Side-chain swaps in a nanobody modelled against a Streptomyces epimerase/dehydratase

An aspartate on a helix, offering a negative charge beside a patch of leucines, prolines and phenylalanines, was the most distinctive residue of the site. The target was an NAD-dependent epimerase/dehydratase family protein from Streptomyces, possibly a single domain of it, and the binder was a 118-residue nanobody. All structures and binding effects described here were computed, and none was measured.

Target sequence: MLAGAPLVDVDETAPLRPDSAAAYSATKAVAEKIVLDANAPGFATVSIRPRFVWGPGSFLVEGLAADAKAGQFAWIDGGRHTTDVTFVENAVEGLVLGWQRGRPGQAYFVTDRHRVTLRDFLETQFEIYGVDAAIPDMDAETTAGEVPVPARWFLGQECTLRTDKAALELGYEPVVEYAAGLDAVRNSVAADRT

Starting nanobody: QVQLVESGGGLVQAGGSLRLSCAASGSSISRFRVGWYRQAPGKQRDFLAVISILFFTKYADSVKGRFTISRDNAKNTAYLQMNSLKVEDTAVYYCAAESRASLEYDYWGQGTQVTVSS

Structure prediction before any mutation:
Amino acid sequence: MLAGAPLVDVDETAPLRPDSAAAYSATKAVAEKIVLDANAPGFATVSIRPRFVWGPGSFLVEGLAADAKAGQFAWIDGGRHTTDVTFVENAVEGLVLGWQRGRPGQAYFVTDRHRVTLRDFLETQFEIYGVDAAIPDMDAETTAGEVPVPARWFLGQECTLRTDKAALELGYEPVVEYAAGLDAVRNSVAADRT
Amino acid sequence: QVQLVESGGGLVQAGGSLRLSCAASGSSISRFRVGWYRQAPGKQRDFLAVISILFFTKYADSVKGRFTISRDNAKNTAYLQMNSLKVEDTAVYYCAAESRASLEYDYWGQGTQVTVSS
């Protein structure tokens, strides 16, 4: 997981930030470093790097929806920056292909290859989870002291990833289209309510 | 399932400070909104502070400026720093890991006593 500055079409050579003040992103960077550092003769390791994993039961999306229901969520600069997202079954496809075909010691970005604005993605998710509260919009420049660092980086920055390495080396293609993923989330939420 | 254990309570003089800890086990605290509440004898449980998964915070007016909620997801722990304590802050303090949107239930610790003497 990469944080700290806008990430526009980054590839797997982008530096990790394990010492980042954004504990969310730093925790994921440390976990990946442990996996890759374990790579050794006779014990090959491959890292699959999905971005913003979503789908039925996603703790991150459900947590953000709960925050929004509680009035503890705001758009940063309208939430209009572009992001990659990864439906859970597409992340699993990447994991399977990485296990089968990954080069030892390598990392591969995996996404849905369906870029959205963060706002379009999260508003759709929030609607599915029944969030009907008005969500305020914060200007990052004028409210910087009020916006936590993890929120500024997650909600206020573009994060788009190149997946050409996974395509070329693993044969990775998304196996679930965005609309089908949304239907899976809708069905899961409906089932939980019955 | 997450289990929460509060610590750091005790006896303190008015004007003093305490830091409460809420240690989580069984699940990562990073998945939850974390809140602090208190209950004085014969009173209802009062909201004090909450910190979201993206670190947004909200405080009750009675503690704003004196209390600070924080979280350290790497240590699986949340904190309540309490400064400028008053006798009326005497209560049992609870932390809560607040539910995901689809499941809508909360997990609570057993509480820790804070007693402020004049």
């Amino acid at each position: 997981m990469l944080a700290g500055a806008p990430l526009v079409d980054v590839d797997e050579t982008a530096p990790l930030r394990p010492d980042s003040a954004a504990a969310y992103s730093a925790t994921k960077a440390v976990a990946e470093k442990i996996v890759l550092d374990a790579n050794a003769p006779g014990f090959a390791t491959v890292s699959i790097r999905p971005r913003f994993v979503w789908g039925p039961g996603s703790f991150l999306v459900e947590g953000l929806a709960a925050d929004a229901k509680a009035g503890q969520f705001a758009w940063i600069d309208g939430g209009r920056h572009t992001t990659d997202v990864t439906f859970v079954e597409n992340a699993v496809e990447g994991l399977v292909l990485g296990w089968q075909r990954g080069r030892p010691g390598q990392a591969y970005f995996v996404t849905d290859r369906h870029r959205v604005t963060l706002r379009d993605f999260l508003e759709t998710q929030f609607e599915i989870y029944g969030v009907d509260a008005a969500i305020p919009d914060m200007d990052a420049e004028t409210t910087a002291g009020e916006v936590p660092v993890p929120a500024r980086w997650f909600l206020g920055q573009e994060c788009t990833l190149r997946t050409d390495k996974a395509a070329l080396e693993l044969g990775y293609e998304p196996v679930v289209e965005y609309a089908a993923g949304l239907d899976a989330v809708r069905n899961s939420v409906a089932a939980d309510r019955t | 399932q997450v289990q929460l254990v509060e610590s750091g309570g005790g006896l303190v003089q008015a004007g003093g400070s305490l830091r409460l800890s809420c240690a989580a086990s069984g699940s990562s605290i990073s998945r939850f909104r974390v809140g602090w509440y208190r209950q004085a004898p014969g009173k209802q449980r009062d909201f004090l502070a909450v910190i979201s998964i993206l670190f947004f915070t909200k405080y009750a007016d009675s503690v704003k400026g004196r209390f600070t909620i924080s979280r350290d997801n790497a240590k699986n722990t949340a904190y309540l720093q309490m400064n400028s304590l008053k006798v009326e802050d005497t209560a049992v303090y609870y932390c809560a890991a607040e539910s995901r949107a689809s499941l809508e239930y909360d997990y609570w610790g057993q509480g820790t006593q804070v007693t402020v003497s004049s």

Residues were numbered sequentially along each chain, without an antibody numbering scheme. In the starting model, that aspartate, target D67, formed a salt bridge with binder R33 of CDR1 and a hydrogen bond with the backbone of I53 in CDR2. Binder L54, F55 and F56 covered the nonpolar patch, while R100 of CDR3 paired with target E62. At each step a script made one or more swaps in the parent, the best design up to that point, and the variant was compared with it. Every swap was in the binder.

Step 1. F55I+R100L was expected to reduce affinity sharply. In the parent, binder F55 had rested against target P148 and P150, and R100 had made its salt bridge to target E62. The variant could not be placed reliably on the target, so its contacts were unknown. Leucine cannot pair with a carboxylate and isoleucine lacks the flat ring that suits prolines, but the loss could not be assigned to either swap. The starting design remained the parent.

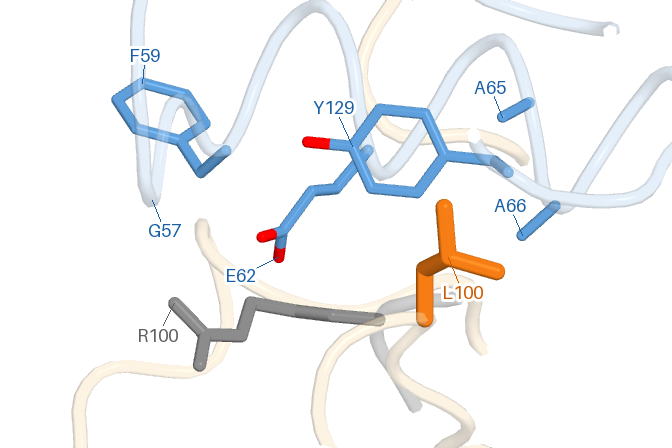
R100L near target F59, E62, A65, A66 and Y129, with the old side chain in gray, the new one in orange and target residues in blue. Only one of the repeated predictions is pictured each time, with dashes for its possible hydrogen bonds; a bond that most other predictions lack is treated as absent in the text.

Step 2. E98R came out behind in the prediction. Neither side chain at this CDR3 position made lasting contact with the target. Elsewhere, however, binder R33 lost its packing against target A66 and D67 and its hydrogen bond to Q72. The charge reversal may have disturbed R33 indirectly, and it was discarded.

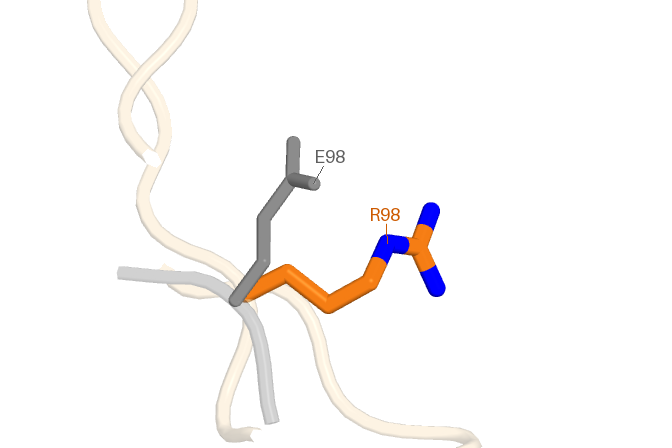
E98R, with no target residue near enough to be drawn.

Step 3. S52N left predicted affinity essentially unchanged. Binder S52 in CDR2 had only grazed target D67 and Q72, whereas the asparagine lay against D67 and hydrogen-bonded to it. Binder L54 gained contact with target L60 and P150, and binder K58 with Q72, but I53 and L54 both left target L64, and I53 also left G63. The gains appeared to be offset by this lost packing, and serine was retained.

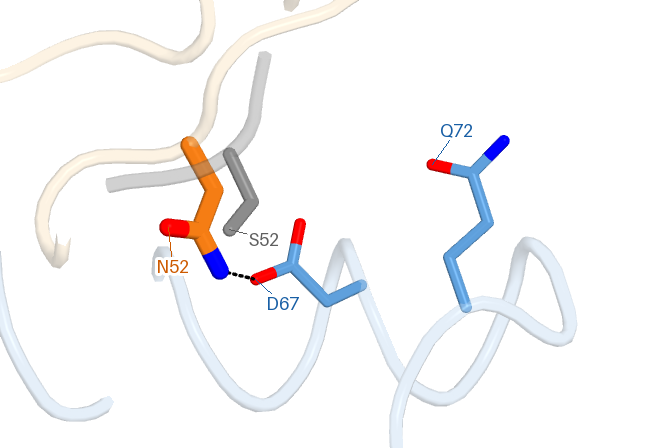
S52N beside target D67 and Q72.

Step 4. F56W was expected to enhance affinity. The phenylalanine in CDR2 had touched target V147, P148 and A151. Tryptophan gave up V147, held the other two, and extended to Q72, F73, A74 and L155. Its larger ring system probably buried more of the largely nonpolar surface between the target loop carrying F73 and the helix carrying A151. This variant became the parent.

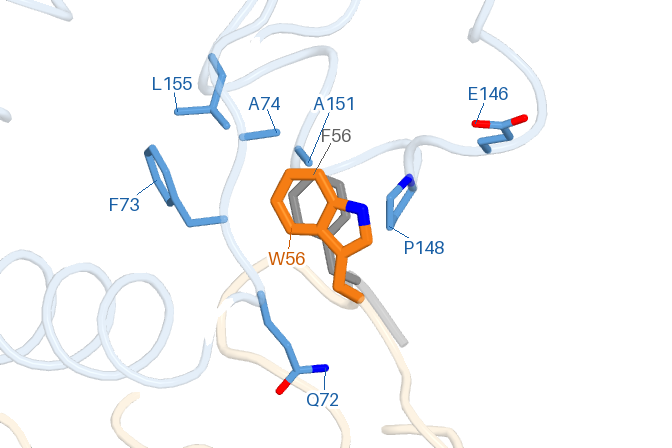
F56W among target Q72, F73, A74, P148, A151 and L155.

Step 5. With F55D, the design came out ahead in the prediction. The aspartate touched the same target prolines, P148 and P150, as the phenylalanine had, and neighbouring binder L54 now reached P150 as well. No salt bridge or hydrogen bond to the target appeared, so the contacts explained the gain only in part. Position 55 may lie at the rim of the patch, where a short charged group can remain hydrated. D55 was carried forward.

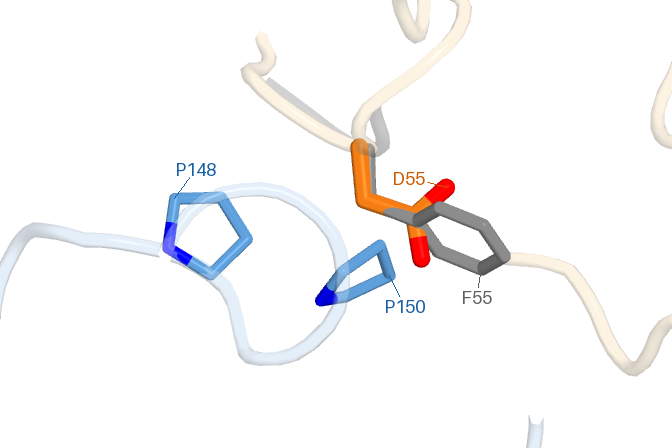
F55D next to target P148 and P150.

Step 6. L54K fell far behind the parent in the prediction. Binder L54 had sat in a hydrophobic cluster formed by target L64, P150, A151, F154 and L155. With lysine there, no dependable model of the complex emerged. Burying a charged amine among nonpolar side chains carries a high desolvation cost, which was the likely cause. Leucine stayed.

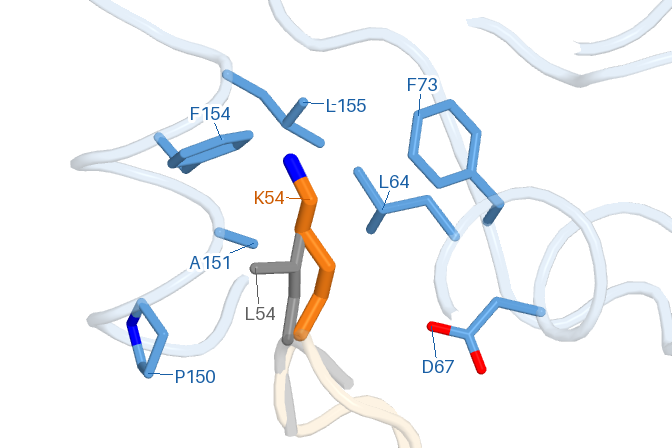
L54K, overlaid on the parent's pose, among target L64, P150, A151, F154 and L155.

Step 7. For R33N+R100Y, a large drop in affinity was predicted. Binder R33 had lain along target A66 and D67, forming the salt bridge to D67 and a hydrogen bond to Q72, while R100 in this parent only brushed E62 and A66. The variant's binding geometry was too uncertain to interpret. Asparagine has neither the reach nor the charge of arginine, making position 33 a plausible culprit, but the bulky tyrosine could also have contributed. Neither swap was kept.

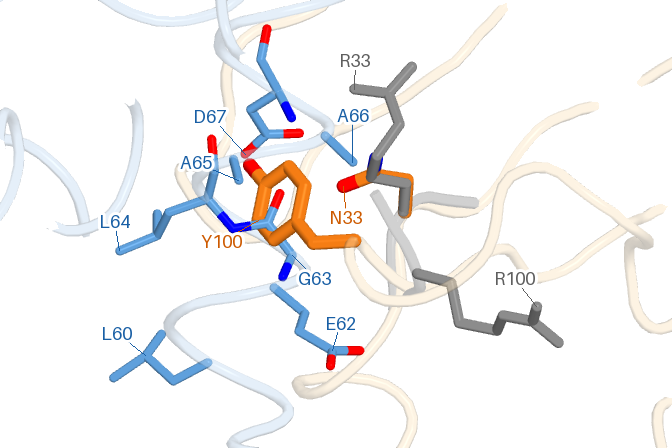
R33N+R100Y, overlaid on the parent's pose, near target E62, G63, A66 and D67.

Step 8. L54I was expected to reduce affinity. Isoleucine still met target L64, P150, A151 and L155, but no longer F154. Nearby, binder I53 lost both its backbone hydrogen bond to target D67 and its packing there, and S52 lost contact with Q72. Isoleucine branches closer to the backbone than leucine does, so it may have filled the cluster less deeply and displaced the loop. Hydrophobicity alone did not seem to suffice, and the parent stood.

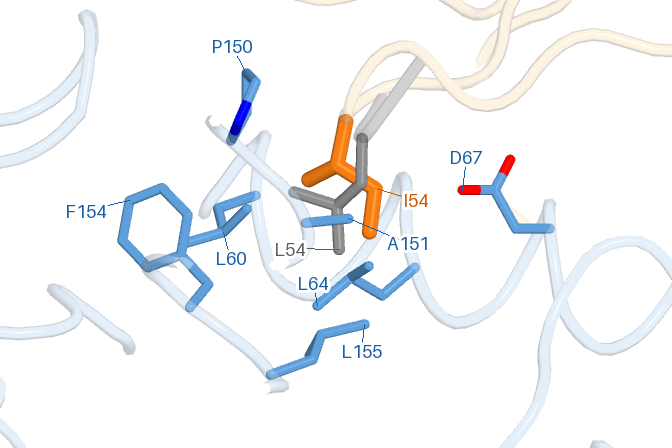
L54I facing target L64, P150, A151, F154 and L155.

Step 9. The prediction put I53L+T57A ahead. Leucine at 53 preserved the isoleucine's contacts with target G63, L64 and D67, including the backbone hydrogen bond, and added L60. Alanine at 57, like threonine, scarcely reached target Q72. In addition, the backbone of binder V50 gained a hydrogen bond to Q72, and binder K58 settled against Q72 and hydrogen-bonded to the backbone of target A70. CDR2 seemed better seated overall, although the shares of the two swaps could not be separated. Both entered the parent.

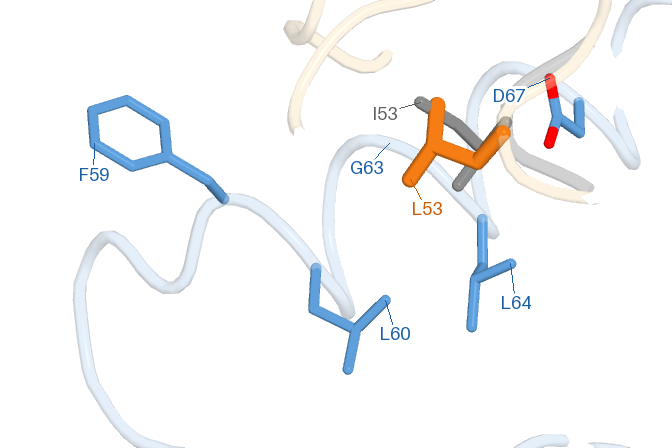
I53L against target F59, L60, G63, L64 and D67.

Step 10. L54R+S99T was expected to reduce affinity greatly. In the parent, binder L54 occupied its hydrophobic cluster, and S99 in CDR3 shared a backbone-to-backbone hydrogen bond with target G63. No trustworthy arrangement was found for the variant. A charge at 54 would account for this, as lysine alone had a similar effect in step 6, though a role for the threonine was not excluded. The pair was dropped.

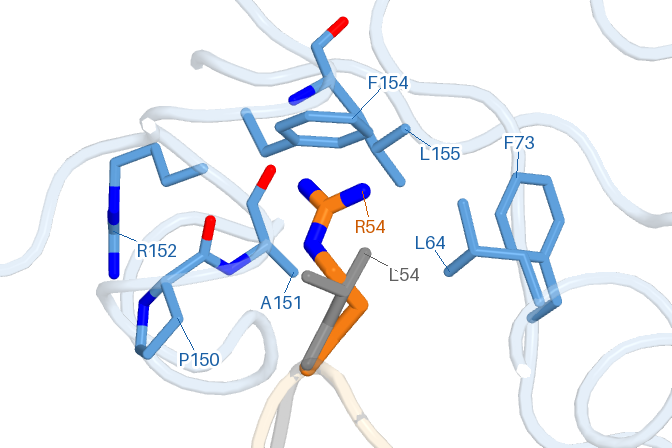
L54R, overlaid on the parent's pose, near target L64, P150, A151, F154 and L155.

Step 11. S102N came out level in the prediction. Neither serine nor asparagine at this CDR3 position engaged the target consistently, which fitted the neutral result. The backbone hydrogen bond between binder S99 and target G63 disappeared without evident cost. The parent was unchanged.

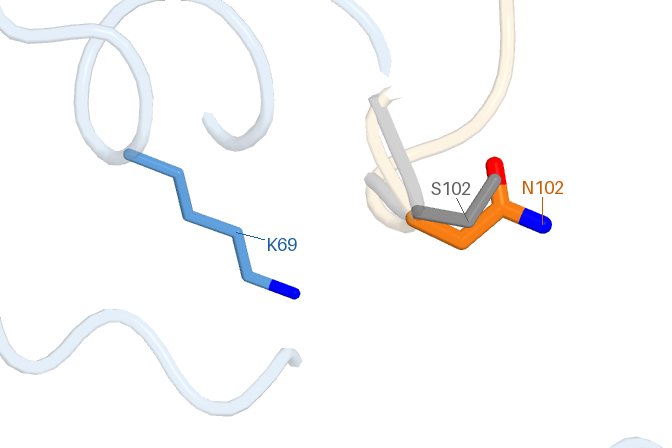
S102N in the vicinity of target K69.

Step 12. V50I+R100A made no appreciable difference to predicted affinity. Isoleucine at 50 kept the hydrogen bond to target Q72, which involved the binder's backbone. Alanine at 100 sat against target E62, where the arginine had made only glancing contact with E62 and A66. Binder S99 lost its bond to target G63, and binder A101 lost a backbone hydrogen bond to K69 and its contact with Y129. The result suggested that this parent depended little on R100 or on those CDR3 contacts. The swaps were not adopted.

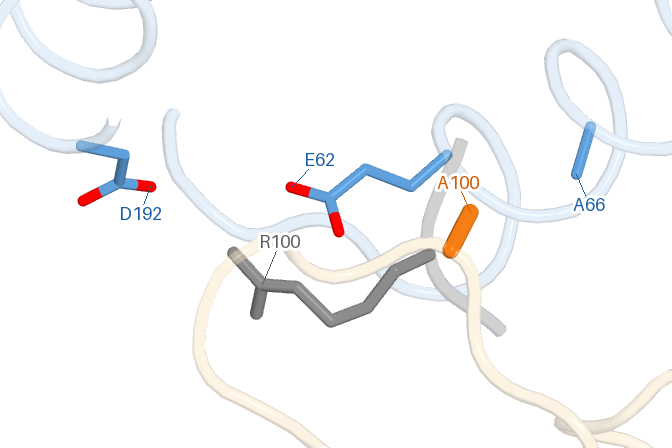
R100A near target E62, A66 and D192.

Step 13. An enhancement of affinity was expected from S99K. The lysine itself had no persistent target contact, and the serine's backbone bond to target G63 was gone. The rest of CDR3 rearranged: R100 regained its salt bridge to target E62 and lay against F59, and A101 met E62. In exchange, binder A101 lost its backbone bond to target K69, and L103 left A66 and K69. The benefit was probably indirect, arising from a shift of the loop toward E62. K99 was carried forward.

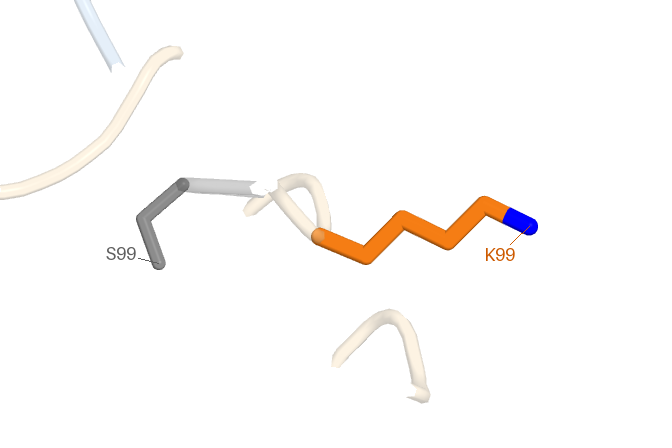
S99K, with the earlier binder overlaid on the new pose and no target residue near enough to be drawn.

Step 14. L54K, now made in the updated parent, came out far behind in the prediction. Binder L54 had still been surrounded by target L64, P150, A151, F154 and L155, and the lysine variant again yielded no credible complex. The intervening changes in CDR2 and CDR3 had apparently not made this cluster any more tolerant of charge. Leucine was retained.

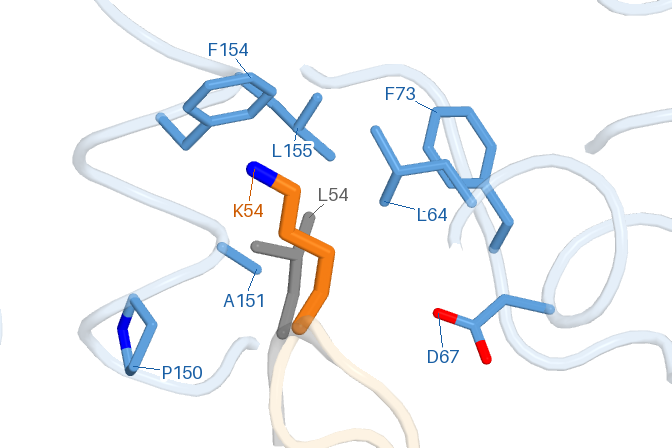
L54K, overlaid on the updated parent's pose, with target L64, P150, A151, F154 and L155.

Step 15. S52R was expected to reduce affinity by a wide margin. Binder S52 had by now fitted against target D67 and Q72. Arginine contacted Q72 and hydrogen-bonded to both its side chain and its backbone, but made no salt bridge with D67, and the nanobody shifted on the target. Binder L54 gained target L60 and W56 gained M138, while R33 lost its packing on A66 and D67 and V50 lost its backbone bond to Q72. A position that had accepted asparagine in an earlier parent seemed too cramped for arginine. The swap was rejected.

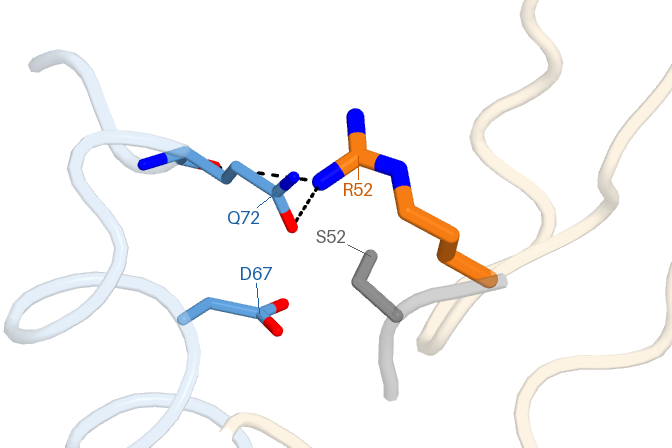
S52R beside target D67 and Q72.

Step 16. L53Y finished well behind the parent in the prediction, a large loss. In this parent, binder L53 touched target L60 and G63. Tyrosine kept G63 and the backbone hydrogen bond to D67, but exchanged L60 for contacts with F59 and D67. In CDR3, A101 lost contact with target Y129 and S102 lost a backbone hydrogen bond to E62. The rigid ring may have fitted poorly against the helix and unsettled the adjacent loop. L53 was kept.

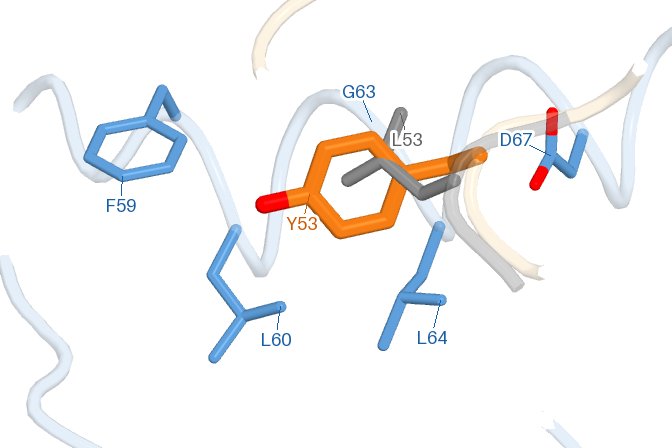
L53Y against target F59, L60, G63, L64 and D67.

The best design overall was the one from step 13, carrying I53L+F55D+F56W+T57A+S99K. It came out far ahead of the starting nanobody in the prediction, and its interface was modelled with confidence.

Final nanobody: QVQLVESGGGLVQAGGSLRLSCAASGSSISRFRVGWYRQAPGKQRDFLAVISLLDWAKYADSVKGRFTISRDNAKNTAYLQMNSLKVEDTAVYYCAAEKRASLEYDYWGQGTQVTVSS

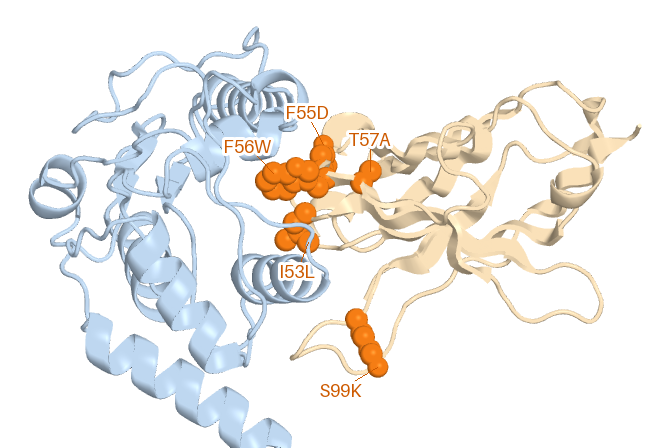
The whole final complex, with the target in pale blue, the binder in pale orange and side chains that differ from the start as orange spheres.

Taken together, the predictions favored an interface carried by nonpolar side chains in CDR2. Binder position 54 called for leucine, to fill the cluster of target L64, P150, A151, F154 and L155. Position 56 favored tryptophan, broad enough to span from the Q72–A74 loop to P148, A151 and L155. Position 53 suited an aliphatic side chain against target L60 and G63, with leucine favored in combination with alanine at 57. At 55, beside the prolines, aspartate was preferred to phenylalanine.

Around this core, the favored design kept binder R33 paired with target D67, a small residue at 52, and hydrogen bonds from CDR2 to D67, A70 and Q72, although R33 was never swapped alone. CDR3 was more adaptable, and was favored with lysine at 99 and R100 paired with target E62. The predictions argued against a positive charge or isoleucine at 54, arginine at 52 or 98, and tyrosine at 53. New hydrogen bonds brought no predicted gain when they came at the cost of existing packing.